Editing an antibody Fv against CutA

The target is the divalent-cation tolerance protein CutA from Paracoccaceae, possibly a single domain of it.

Target sequence: MILRLLTYLSSPEAARALATALLDARLIACANIGPAVESHYTWDGARQVDAETQLWLKTRTDLRDRVMAEITRLHPYEVPLIAADEIDVNADYAAWVSDQTR

Starting Fv, with heavy chain (HC) and light chain (LC): VH: QVQLVQSGAEVKKPGSSVKVSCKASGGNASKKAISWVRQAPGQGLEWMGGINPRYDITNYAQKFQGRVTITADESSAYMELSSLRSEDTAVYYCATSDDPKNPDILHYWGQGTLVTVSS VL: DIQMTQSPSTLSASVGDRVTITCRASQNISKDLAWYQQKPGKAPNLLIYKASTLNTGVPSRFSGSGSGTEFTLTISSLQPDDLATYYCQQTLFLVTFGQGTKVEVK

The predicted pose of the binder on its target:
């Protein structure tokens, strides 16, 4: 079992900045910066269409509260998505995640 | 359109504190993220910090960490700077964004508040 | 902190001239850069955000370009109303401003 988190940022550079901060703090083991996605939403009564960058993060399950708090603090968005789920992974990967987040 | 109206000019002695207010109105003024930027006479713009009032999250520029406190209520933000020195003499601006994904892009600015620190 | 360095600090130009102001970031900031104009006694006014997008109401003689670490504000034909100080601002992380470029009449 490890924890997987999902968030979105306005650019790959913003995703890289957040990922670097979390890696340097040893709060995550890995960040996957995805390609741009097209986001559709309504804000202040107006339909918006813009690009976002998907960011997946992998960490220990017991770091959930610390990681979510740090993402909230560093995230540039006024209302960011920070989603988390626990996932089963191969044992060597889970051990590696534990080693990287010590 | 969002409008930002700041409190009036202040004259302070060294060692004291000042608290500048910024009232947001119009548009979607409630719970907007607010930034504070100052400008000493003849000098450039200097970001002090900001607040996201939805989560009560503040970020401060390293230079002001420990001396500045930014707070907010429903429609207003406040910046308090302590242990004032003469070099804190400046115009203090509040500002906000139209873009919730880029709250540091400052679309709207208050009129500025002159704070003068002199003995 | 991400340092922003503008050049030149002061620029003398005549009405009608093409004016170019450069801003350099100490690290890659993608297109997370804004430009502001400030006239004496006034609050700054947003000109350009995301390196090249004009803010509403900004005259088309203003343009911005660049990505990564080097950015340019261009005024294609300087007007008297454009005599001001210009600031760049990175918006990637923990906002920093450039030191400003004052545009004066030659």

The site spans helical residues around Glu13 and Arg73, strand residues including Trp43, Asp50 and Glu52, and a loop from His75 to Pro80. Numbering is sequential along each chain, and residues without an HC or LC label are the target's. All structures and outcomes here are computed, and none has been checked by experiment.

Step 1. LC phenylalanine 93 to tyrosine, with LC leucine 94 to glycine, comes out ahead of the starting design in the prediction. Neither original CDR-L3 residue holds a steady contact. LC Tyr93 now grazes Ala17 and LC Gly94 makes no lasting contact, which does little to explain the gain. Both edits enter the running best.

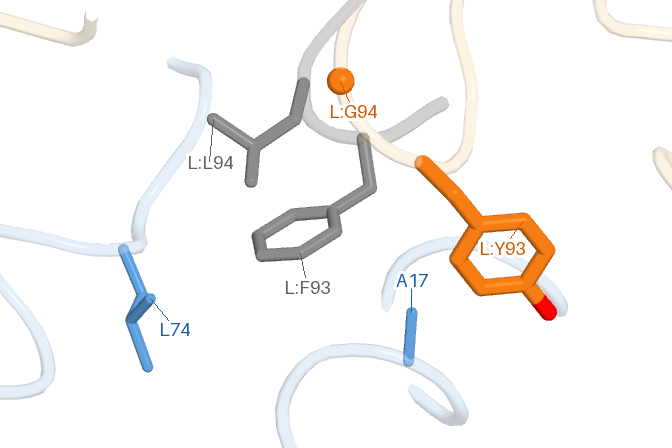
LC phenylalanine 93 to tyrosine and leucine 94 to glycine near Ala17 and Leu74, with old side chains gray, new ones orange and target residues blue. Dashes in these pictures mark polar contacts in a single prediction; the text goes by what most predictions agree on, which may be fewer bonds.

Step 2. HC arginine 54 to lysine, with HC proline 103 to phenylalanine, is disfavored by the calculation. In CDR-H2, position 54 trades packing on Val79 for a salt bridge to Glu78. In CDR-H3, position 103 still packs on Pro76 and adds a backbone hydrogen bond to it. However, HC Ala33 and HC Asn52 lose their hydrogen bonds to Glu78. Neither edit can be singled out, and both are dropped.

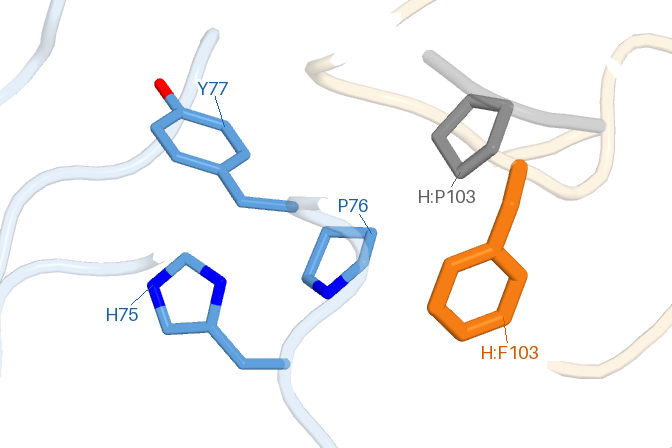
HC proline 103 to phenylalanine, beside His75, Pro76 and Tyr77.

Step 3. HC proline 103 to lysine is predicted to stabilize the complex by a large margin. Packing on Pro76 gives way to hydrogen bonds with the backbones of His75 and Pro76. Unlike proline, lysine has a backbone NH to donate, and its long side chain ends in another donor, which probably suits this loop. Glu78 loses HC Ala33 and HC Asn52 as partners but gains HC Lys32, HC Arg54 and HC Tyr55. The edit is kept.

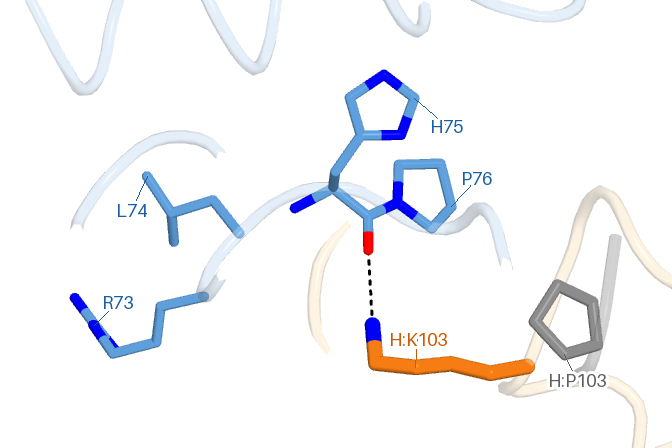
HC proline 103 to lysine, with Arg73, Leu74, His75 and Pro76.

Step 4. HC proline 100 to glutamine, together with LC asparagine 28 to arginine, comes out behind in the prediction. HC Gln100 preserves the packing on Trp43 and the backbone bond to Glu78, while LC Arg28 gives up a marginal contact with Glu13. HC Tyr55 also loses its bond to the Glu78 backbone. The cost could lie with either edit, and neither is retained.

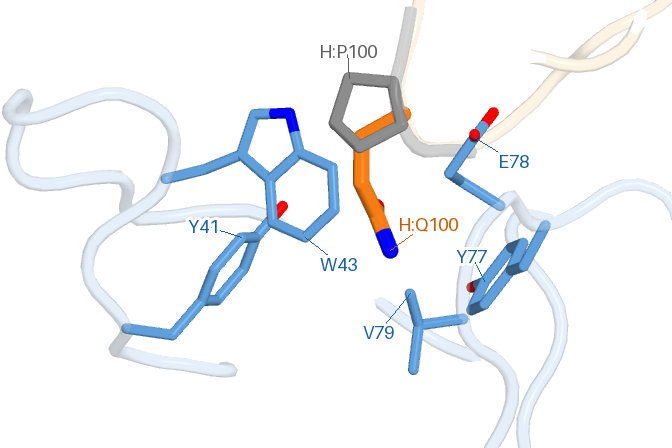
HC proline 100 to glutamine, among Tyr41, Trp43 and Glu78.

Step 5. The calculation disfavors HC proline 100 to glycine. The backbone bond to Glu78 survives, but no side chain remains to cover Trp43, and the HC Tyr55 hydrogen bond disappears. Lost contact with the aromatic ring is a likely cause, perhaps with added loop flexibility. Proline stays.

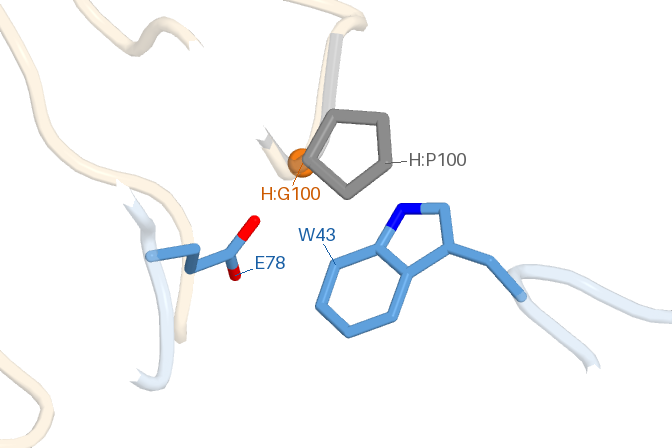
HC proline 100 to glycine, next to Trp43 and Glu78.

Step 6. HC tyrosine 55 to arginine is predicted to destabilize the complex. Arginine still lies against Thr72 and Pro80 but lacks tyrosine's bond to the Glu78 backbone. Nearby, HC Ile57 loses its packing on Arg73 and HC Asn59 its hydrogen bond to it. An uncharged ring seems to suit this patch better, and the running best is unchanged.

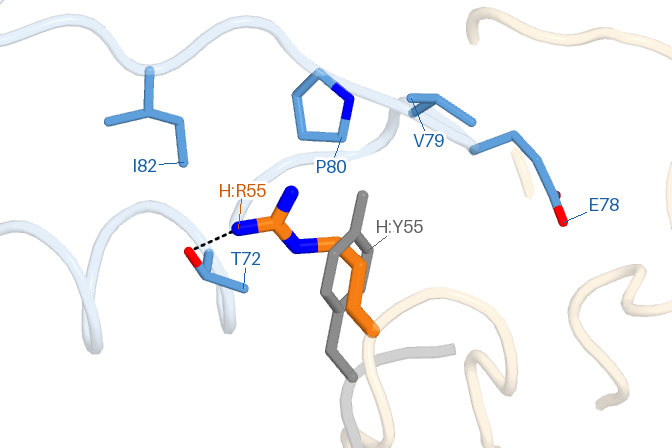
HC tyrosine 55 to arginine, with Thr72, Glu78 and Pro80.

Step 7. HC lysine 32 to alanine, with HC lysine 101 to isoleucine, comes out far behind in the prediction. Beforehand, HC Lys32 pairs with Glu78, while HC Lys101 packs on Tyr41 and Tyr77 and forms salt bridges with Asp50 and Glu52. The edited Fv cannot be placed reliably, so its contacts are unknown. Removing positive charge from an acidic site plausibly explains the drop, though each lysine's share is unresolved. Both lysines stay.

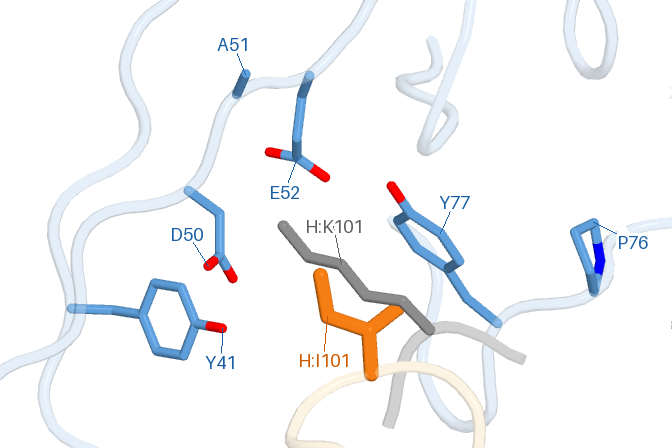
HC lysine 101 to isoleucine, with Tyr41, Asp50, Glu52 and Tyr77.

Step 8. HC lysine 103 to tyrosine, with LC serine 30 to asparagine, is strongly disfavored by the calculation. HC Tyr103 keeps the Pro76 backbone bond and packs on Pro76 and Tyr77, but the bond to His75 is gone, as is that from HC Tyr55 to Glu78. In CDR-L1, LC Asn30 meets Glu13 much as serine does. This points toward position 103 without isolating it. The pair is discarded.

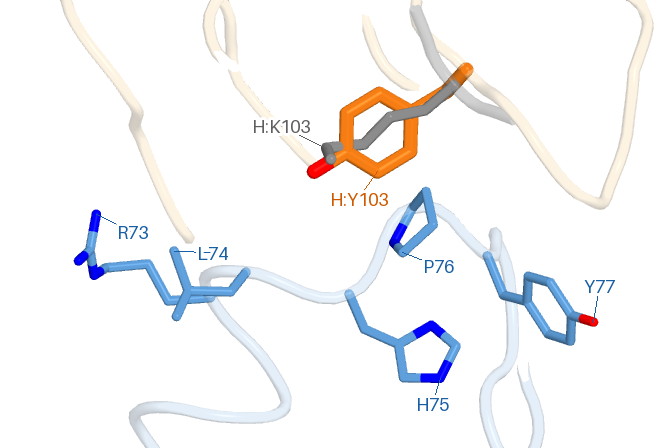
HC lysine 103 to tyrosine, beside His75, Pro76 and Tyr77.

Step 9. LC tyrosine 93 to methionine leaves the prediction about level. Tyrosine packs only on Ala17, whereas the flexible, nonpolar methionine also reaches Leu18 and Leu74. HC Lys32 and HC Tyr55 lose their polar links to Glu78, which may offset that gain. The running best keeps tyrosine.

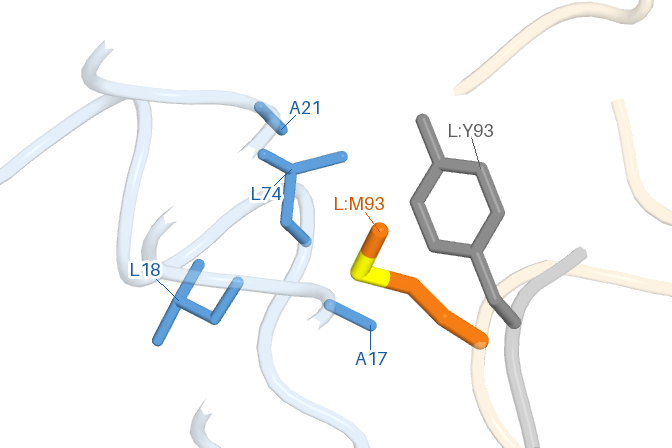
LC tyrosine 93 to methionine, with Ala17, Leu18 and Leu74.

Step 10. HC threonine 58 to proline is favored by the calculation. Both residues only brush Arg73, so the effect is probably indirect, with proline restraining CDR-H2. HC Ile57 now reaches Ala69, and HC Ala33 and HC Asn52 bond to Glu78 in place of HC Lys32 and HC Tyr55. The edit is carried forward.

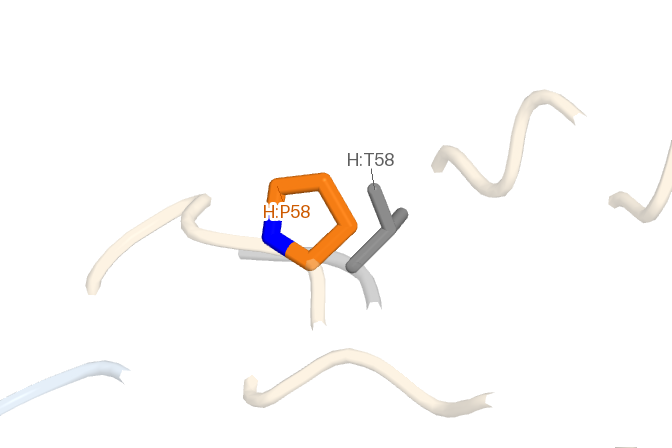
HC threonine 58 to proline, with no target residue near enough to draw.

Step 11. HC proline 58 to glutamine, with LC leucine 92 to isoleucine, is predicted to destabilize the complex. Position 58 remains at the fringe of Arg73, but the contacts gained in step 10 vanish, consistent with a shaping role for proline. LC Ile92 holds Glu13 and Ala14 yet loses Ala17, so both edits may contribute. Neither is kept.

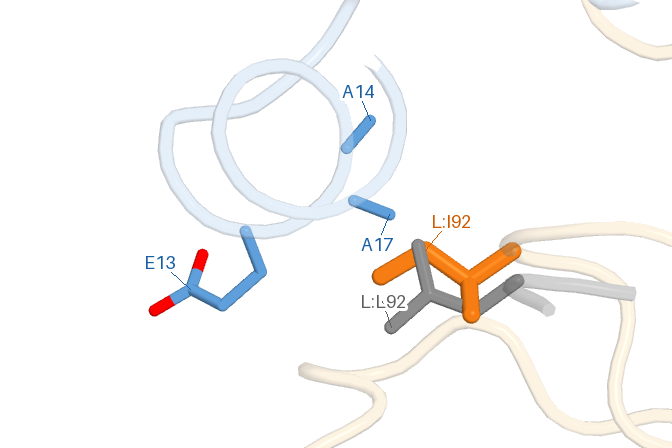
LC leucine 92 to isoleucine, against Glu13, Ala14 and Ala17.

Step 12. HC arginine 54 to phenylalanine comes out behind in the prediction. Both side chains pack on Val79, so the contacts do not account for the difference. Losing a positive charge near Glu78 is one possibility. Arginine remains.

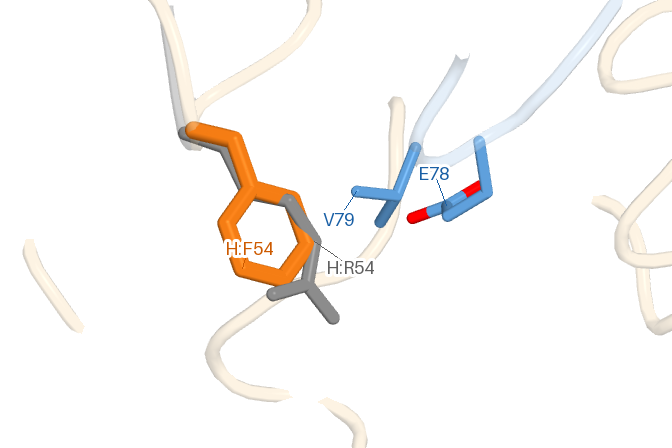
HC arginine 54 to phenylalanine, near Glu78 and Val79.

Step 13. LC threonine 91 to serine, with LC tyrosine 93 to methionine, is predicted to stabilize the complex. Position 91 has no steady contact either way. LC Met93 again extends from Ala17 to Leu18 and Leu74, and HC Lys103 gains packing on Pro76. Methionine alone is neutral in step 9, so the benefit may depend on the serine or on HC Pro58, added since. Both edits join the running best.

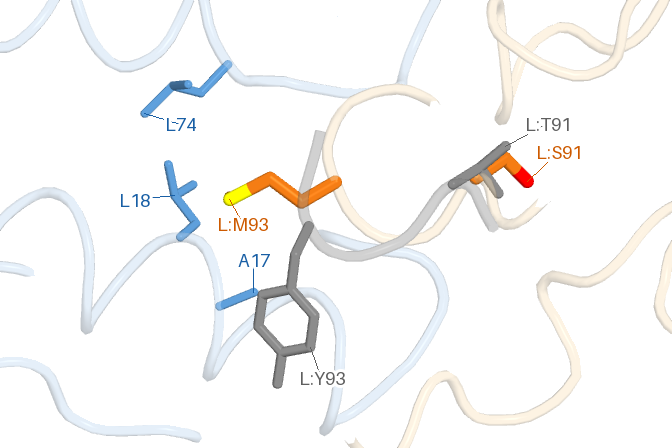
LC threonine 91 to serine and tyrosine 93 to methionine, with Ala17, Leu18 and Leu74.

Step 14. The calculation disfavors HC aspartate 98 to asparagine combined with HC lysine 103 to glycine. Asparagine removes a negative charge close to Asp44, which should ease repulsion. Glycine keeps the Pro76 backbone bond but loses the packing there and the bond to His75. The missing lysine is the likelier cause, although the edits are not separated. Both are dropped.

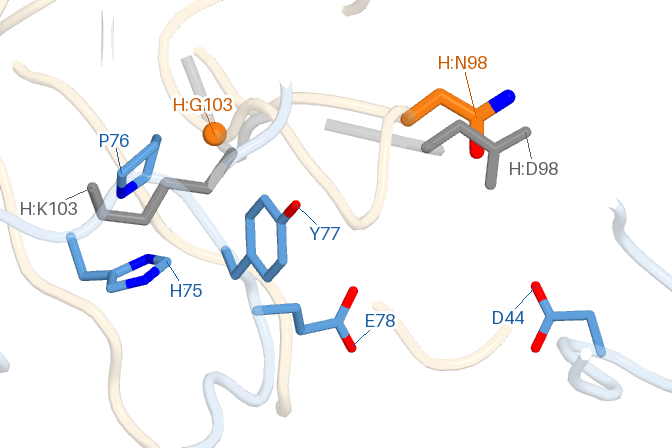
HC aspartate 98 to asparagine and lysine 103 to glycine, with Asp44, His75 and Pro76.

Step 15. LC aspartate 32 to tryptophan comes out behind in the prediction. Aspartate scarcely reaches Ser11, while tryptophan packs on Ser10 and Ser11 and hydrogen bonds to the latter. These added contacts do not explain the result, though a bulky ring may fit this polar edge poorly. Aspartate stays.

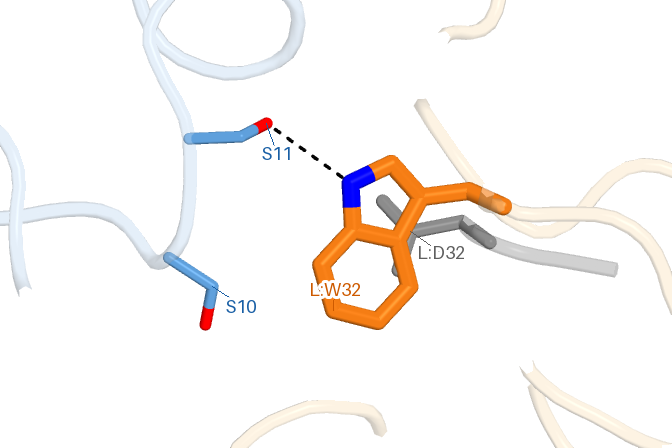
LC aspartate 32 to tryptophan, beside Ser10 and Ser11.

Step 16. LC methionine 93 to phenylalanine, with LC glycine 94 to leucine, makes no clear difference to the prediction. With these starting residues restored, LC Phe93 covers Ala17 and Leu74 and exchanges Leu18 for Ala21, while LC Leu94 skims Leu74. The patch appears to accept either nonpolar arrangement, and the running best stands.

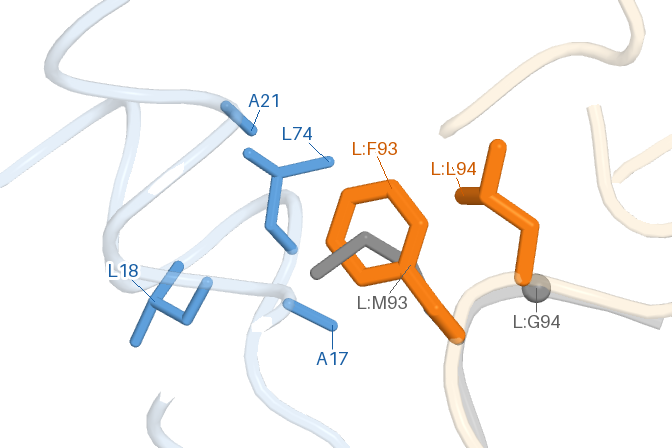
LC methionine 93 to phenylalanine and glycine 94 to leucine, with Ala17, Leu18, Ala21 and Leu74.

Step 17. HC proline 100 to leucine is roughly neutral in the calculation. Leucine keeps both the Trp43 packing and the Glu78 backbone bond. Set beside glycine's result, this suggests that nonpolar cover for Trp43 matters more than proline's rigidity. Proline is retained.

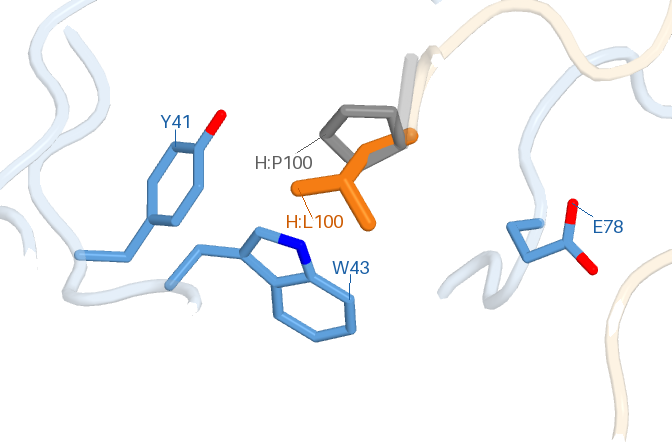
HC proline 100 to leucine, with Tyr41, Trp43 and Glu78.

The best design overall is that of step 13, which comes out far ahead of the start and has a confidently predicted interface. It carries HC Pro58, HC Lys103, LC Ser91, LC Met93 and LC Gly94.

Final sequence: VH: QVQLVQSGAEVKKPGSSVKVSCKASGGNASKKAISWVRQAPGQGLEWMGGINPRYDIPNYAQKFQGRVTITADESSAYMELSSLRSEDTAVYYCATSDDPKNKDILHYWGQGTLVTVSS VL: DIQMTQSPSTLSASVGDRVTITCRASQNISKDLAWYQQKPGKAPNLLIYKASTLNTGVPSRFSGSGSGTEFTLTISSLQPDDLATYYCQQSLMGVTFGQGTKVEVK

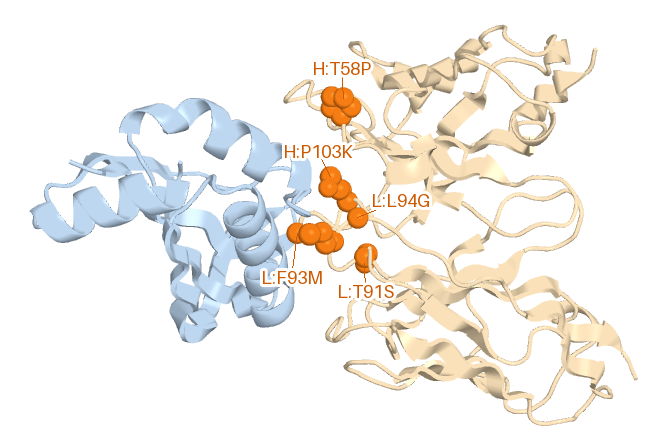
The final complex, with the target pale blue, the binder pale orange and side chains that differ from the start as orange spheres.

Against this target, the predictions favor a binder that hydrogen bonds to the backbone from His75 to Glu78 and brings positive charge to the acidic residues nearby. The clearest preference is lysine at HC 103, where variants containing phenylalanine, tyrosine or glycine all fall behind, each alongside another edit. HC Lys101 pairs with Asp50 and Glu52, and HC Arg54 with Glu78.

Around these, the predictions favor proline or leucine at HC 100 against Trp43, tyrosine at HC 55 against Thr72 and Pro80, and proline at HC 58 beside the packing residue HC Ile57. LC Leu92 rests on Glu13 and Ala14, and LC 93 accepts methionine or phenylalanine at Ala17 and Leu74. They argue against removing HC Lys32 and HC Lys101 together, leaving Trp43 uncovered, or placing tryptophan by Ser10 and Ser11, where extra contact brings no predicted benefit.